Shaping a minibinder against a plasmid stabilization protein

The target is a plasmid stabilization protein from unclassified Hydrogenophilales, or possibly one domain of it: MTRCSAAWRRALRIDYLSGAAADLEDIKRHYLEAGGKALALRVVRRIRAAVASLADNPHIAPPYELATGLHRLVVAKGAFLAFYRVADHIEVVHVRRAERMPVTAENLEQIG

The starting design is a minibinder of 85 residues: MSKEAKRVWEKVLKLAKEGKPISLELKLEAYRKLKKSGVSEEKLEAARRILYILNIKGGGTPKKKREAYEDPEVQALLKKFNALQ

The site includes a target loop bearing Y64, E65 and L66, beside strands that carry R72, H94 and R96. From the binder's second helix, L24 rests on target Y64 and R72, L28 and Y31 meet target L66, and R32 forms a salt bridge with target E65. The binder's third helix adds R48, L51, Y52, N55 and I56, and its K65 pairs with target E99. All structures and binding effects here are computed estimates that would need confirming by experiment. Each variant is made from, and compared with, the working design, meaning the best one so far.

We begin with R48H: predicted binding goes down sharply. Binder R48, on the third helix, hydrogen-bonds to target T68 and the backbone of E65 while lying against L66 and T68. With histidine there, the binder cannot be placed reliably. The shorter side chain probably lacks the reach to engage this loop.

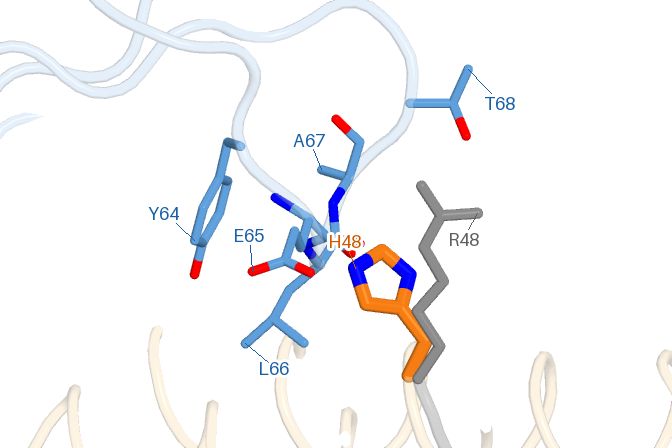
R48H laid onto the earlier design's pose, with the old side chain gray, the new one orange and target residues Y64 to T68 blue. Each close-up shows one of several predicted models, with close polar atoms joined by dashes; the discussion ignores those that don't recur across predictions.

Carrying Y52N, the binder is predicted to bind more strongly than the working design. On the third helix, the tyrosine lies against target Y64, L66 and A67 and hydrogen-bonds to H94. Asparagine stays against target Y64 and L66 and hydrogen-bonds to Y64 instead, suggesting that a compact amide suits this spot better than a large ring. Y52N is kept.

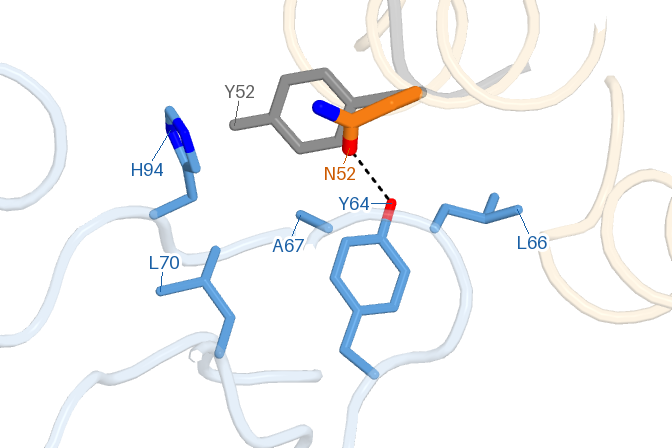
Y52N beside target Y64, L66, A67 and H94.

If L28R+K65H goes ahead, the working design is expected to remain the better binder by far. The changes remove a second-helix leucine that touches target L66 and a fourth-helix lysine that pairs with target E99. No dependable complex emerges, and this variant alone cannot tell us which change is responsible.

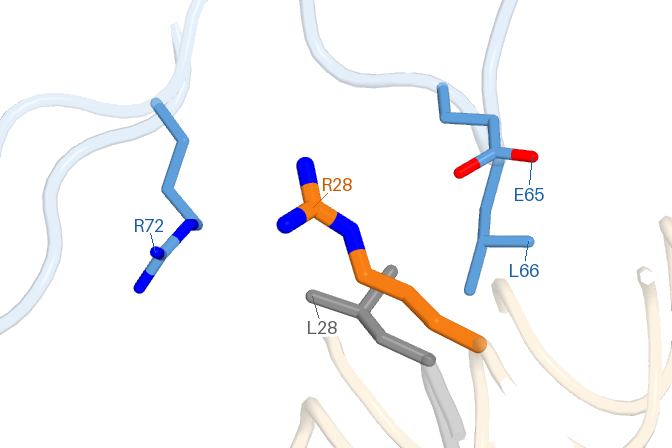
L28R, one change of the pair, near target E65, L66 and R72.

In the calculations, L28R alone is predicted to weaken binding greatly. Again the binder finds no convincing placement, so K65H is not needed to explain the previous loss. Leucine against target L66 is a natural hydrophobic pairing, which a long, charged arginine presumably spoils.

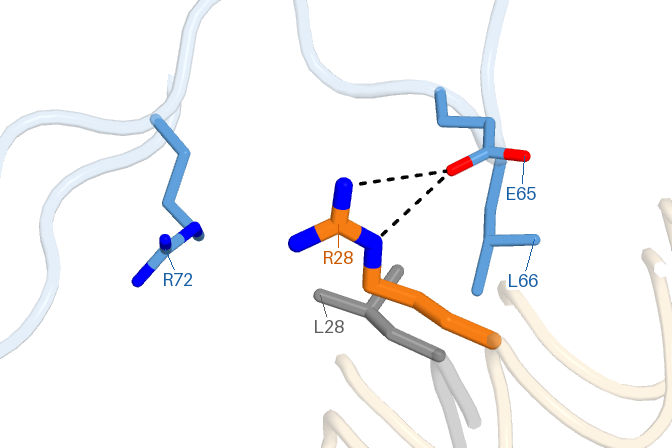
L28R alone, with target E65, L66 and R72.

The next change is G59P, and the modelled hold on the target is much looser. This binder loop glycine only grazes target R96 and E99, and the variant has no reliable bound structure, so contacts do not explain the result. Proline may forbid a backbone shape that the loop needs.

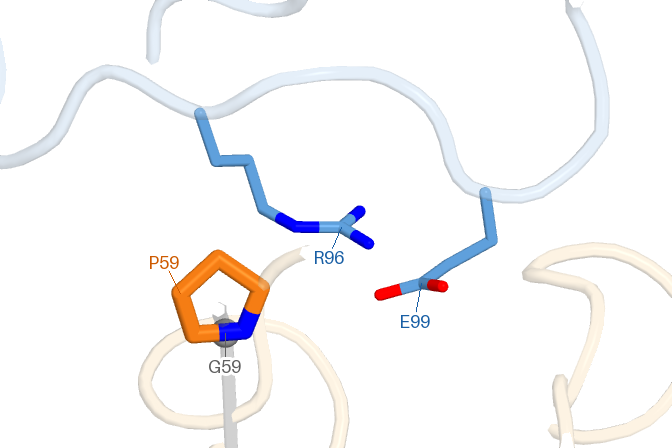
G59P near target R96 and E99.

With L24S, predicted binding falls steeply. In the working design, binder L24 sits against target R72 and L81. Serine is small and polar, and the model no longer settles on a bound arrangement. The likely cost is the nonpolar bulk that covers this part of the target's strands.

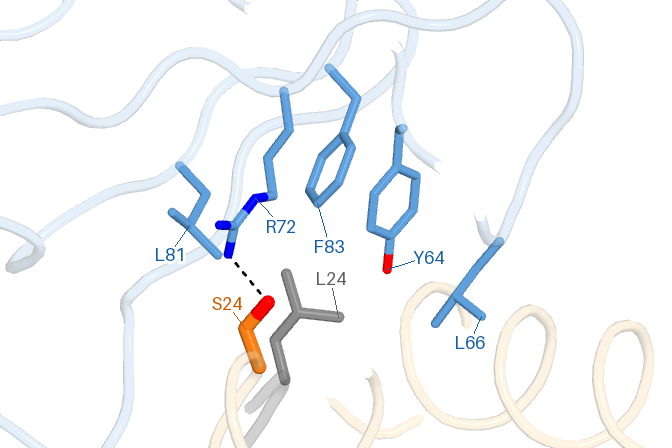
L24S among target Y64, R72, L81 and F83.

Carrying G60F, the binder forms a stronger predicted interaction than the working design does. The loop glycine hardly reaches target E99, whereas phenylalanine lies against I27 and H30 on a target helix, and against R97. Elsewhere, binder L24 gains contact with target Y64, and binder K65 comes near the similarly charged target R96. The new surface covered by the ring plausibly outweighs any repulsion. G60F joins the working design.

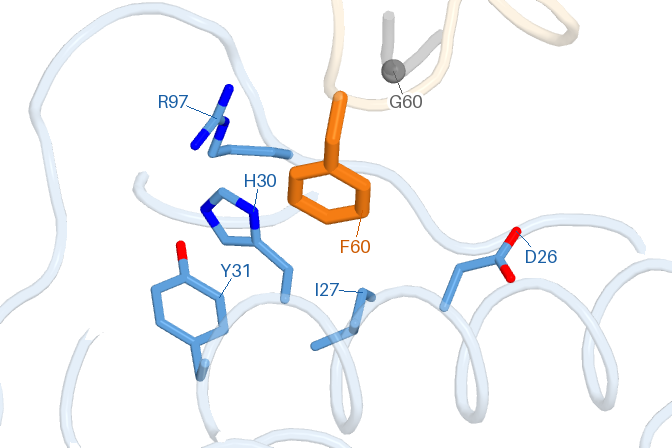
G60F with target D26, I27, H30, Y31 and R97.

If L24S is made on this new background, the working design is expected to bind far better than the variant. This time there is a structure to inspect. Serine hydrogen-bonds to target R72 but gives up leucine's packing against Y64, R72 and L81. Binder N52 and N55 also lose their hydrogen bonds to target Y64, which suggests that the leucine supports its neighbours' contacts as well as its own.

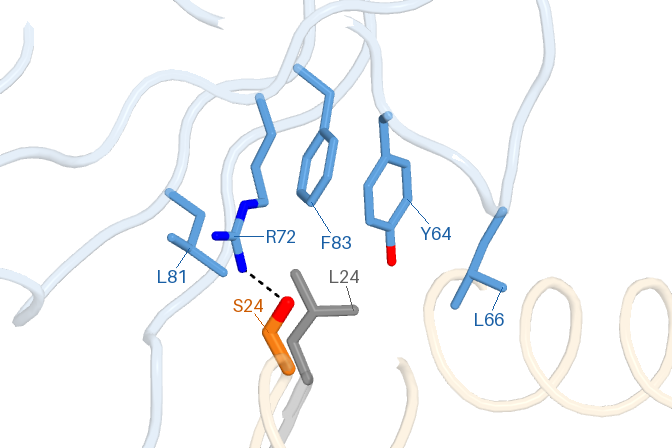
L24S in the later background, with target Y64, R72, L81 and F83.

Computationally, L24K is predicted to weaken binding severely, and no trustworthy complex is found. Lysine has the length that serine lacks, but would bring a positive charge close to target R72 and the nonpolar L81. Taken together, the variants suggest that binder position 24 needs hydrophobic character as well as size.

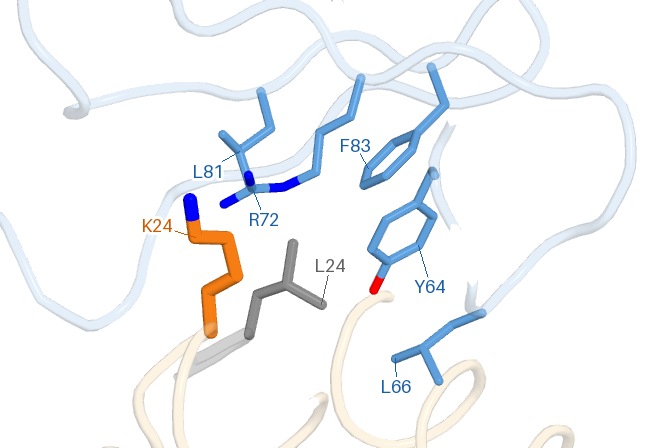
L24K near target Y64, R72, L81 and F83.

Now the change is R48V, and the predicted hold is far looser. At this stage binder R48 lies along target L66 and hydrogen-bonds to its backbone. With valine, the binder's position becomes uncertain. A short, branched side chain cannot supply that bond and is less favourable in a helix, and either may matter.

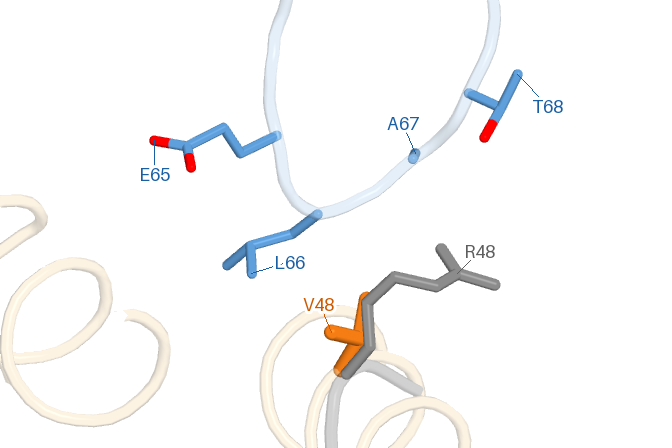
R48V laid onto the earlier design's pose, beside target E65, L66, A67 and T68.

For P21Y, computed binding goes down. Binder P21, in a loop, touches target E99. Tyrosine keeps that contact, hydrogen-bonds to the E99 backbone and reaches target R100, while binder K65 is no longer close to target R96. These all look favourable, so the contacts leave the decline unexplained.

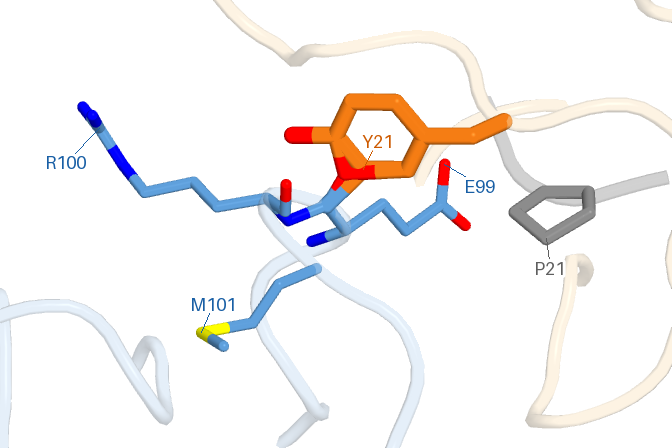
P21Y beside target E99, R100 and M101.

Carrying N52Y+N55E, the binder is expected to bind more weakly than the working design. The restored tyrosine hydrogen-bonds to target H94 in place of Y64. Glutamate, also on the third helix, keeps a backbone hydrogen bond to target R96 but loses asparagine's side-chain bonds to Y64 and R96. Binder L24 also slips off target L81. Losing the bonds to target Y64 is a plausible cause, though the share due to N55E is not isolated.

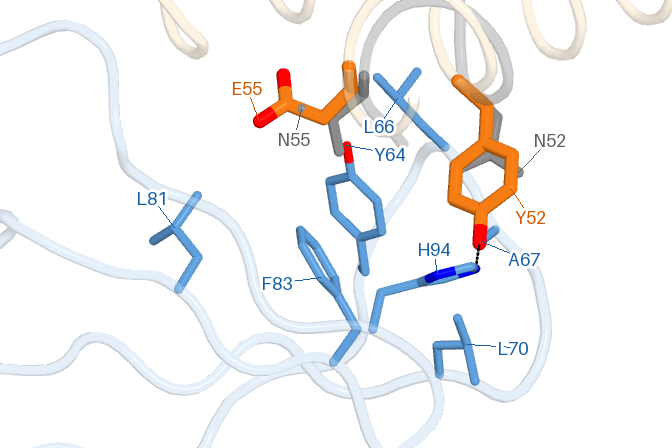
N52Y+N55E with target Y64, L66, A67, L81 and H94.

If R48G goes ahead, the working design is predicted to be much the better binder. Glycine scarcely meets target L66, and arginine's hydrogen bond to that backbone disappears. Binder S23 picks up target R100, while binder L24 loses target L81. Histidine, valine and glycine all fare badly here, pointing to a need for arginine's combination of reach and hydrogen bonding.

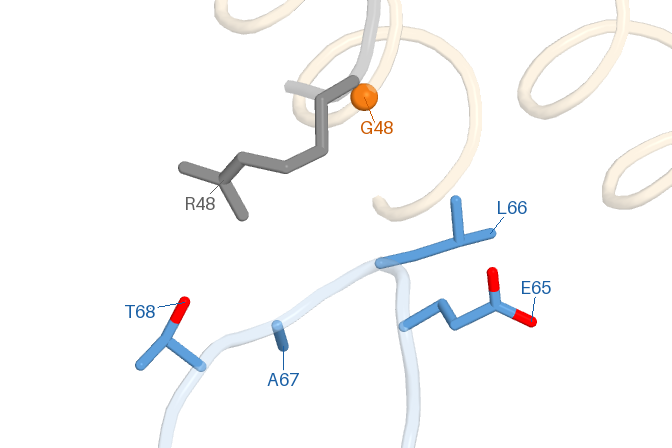
R48G beside target E65, L66, A67 and T68.

In the calculations, P21L+K27F is predicted to strengthen binding. Leucine touches target E99 as proline does, and phenylalanine, on the second helix, only brushes target L66 and R96. The differences lie mostly elsewhere: binder I22 gains a backbone hydrogen bond to target R96, and binder S23 and Y31 meet target E99 and E65, respectively. Binder L51 leaves target L66, binder N55 loses its backbone bond to target R96, and binder K65 moves away from that arginine's like charge. The interface seems to resettle, and neither change can take the credit alone. Both are carried forward.

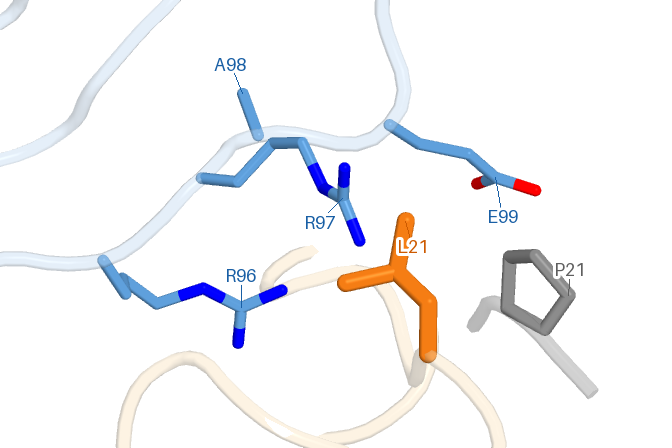
P21L, one change of the pair, beside target R96, R97, A98 and E99.

The changes are now L21P+N52L, and the modelled hold is much looser. The restored proline still touches target E99. Leucine at binder position 52 lies against target L66 and A67 but has neither packing nor a hydrogen bond with Y64. Binder I56 loses target F83 and its backbone bond to H94, and new links from binder I22 and K65 to target E99 apparently fail to compensate. Separation from target Y64 may matter, but the reversion could contribute too.

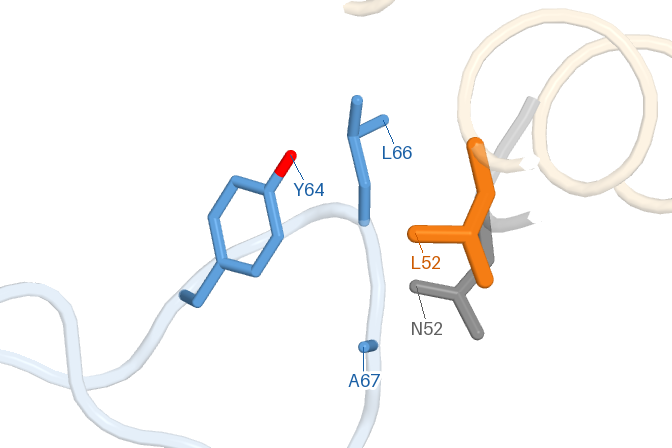
N52L, one change of the pair, with target Y64, L66 and A67.

With I56R, predicted binding declines. On the third helix, arginine preserves isoleucine's contact and backbone hydrogen bond with target H94 but loses target F83. Binder N52 also stops packing against target Y64, binder F60 trades target D26 for Y31, and binder K65 approaches the positive target R97. A branched hydrocarbon probably suits the target's F83 ring better than a charged side chain does.

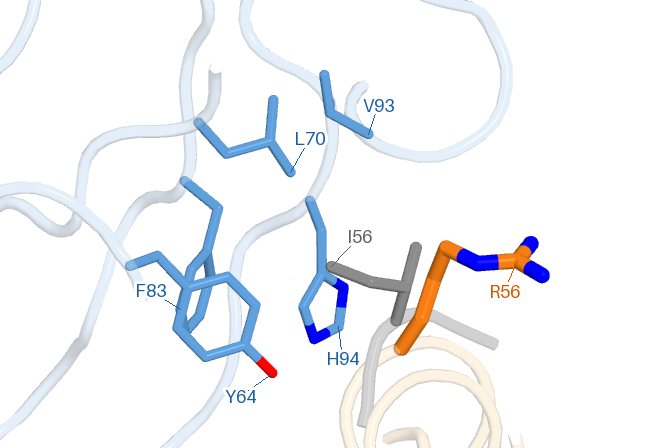
I56R among target Y64, L70, F83, V93 and H94.

Carrying L28K+N52V, the binder forms a weaker predicted interaction than the working design. Lysine touches target E65 instead of L66, while valine meets target L66 and A67 and abandons Y64. Binder L24 also loses target Y64, and binder Y31 and R32 stop packing against target E65. New contacts from binder L51 and I56 to target L66 and L70 may soften the loss. Both changes echo earlier setbacks, but their effects cannot be separated.

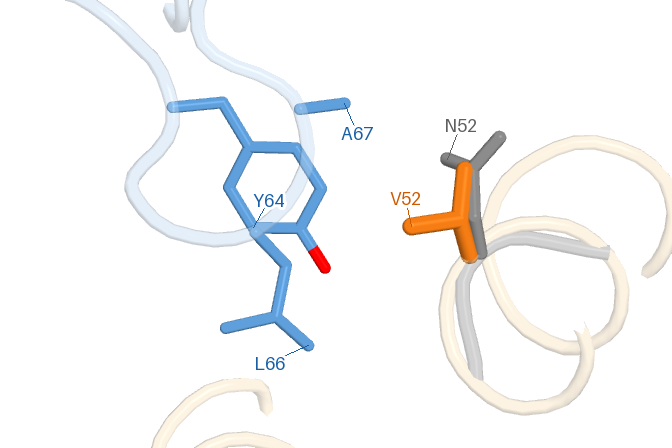
N52V, one change of the pair, with target Y64, L66 and A67.

The best design overall carries P21L+K27F+Y52N+G60F and is predicted to bind far better than the start, with a confidently modelled interface: MSKEAKRVWEKVLKLAKEGKLISLELFLEAYRKLKKSGVSEEKLEAARRILNILNIKGGFTPKKKREAYEDPEVQALLKKFNALQ

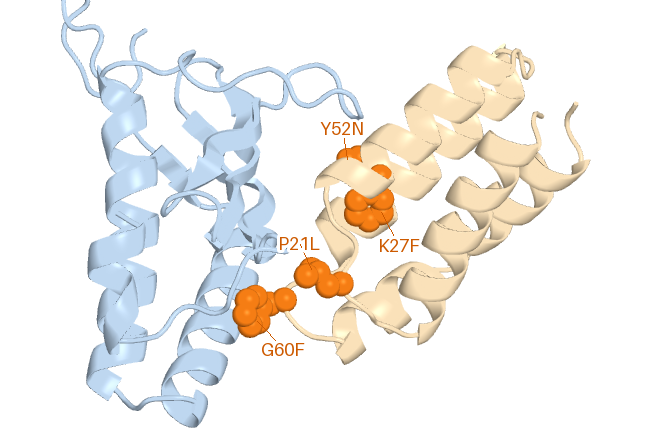
The whole final complex, with the target pale blue, the binder pale orange and side chains that differ from the start as orange spheres.

For this target, the predictions favor a binder that surrounds target Y64 and L66 with hydrophobic packing and well-placed hydrogen bonds. That means leucine at binder position 24, against target Y64, R72, L81 and F83; leucine at 28, against target L66; and isoleucine at 56, against target F83 and H94. On the polar side, they favor arginine at binder position 48 to reach the target loop's backbone, and asparagine at 52, and probably at 55, to hydrogen-bond with target Y64.

Around this core, phenylalanine at binder position 60 extends the interface to target D26, I27, H30 and R97, while binder L21 and F27 are supported only as a pair. Salt bridges from binder R32 and K64 to target E65 and D26 appear in the final model but are not tested directly. The predictions argue against positive charge at binder positions 24, 28 and 56, serine at 24, shorter side chains at 48, proline in place of G59, and tyrosine at 21. They also caution against judging a change by a new hydrogen bond alone, especially when it comes at the expense of packing.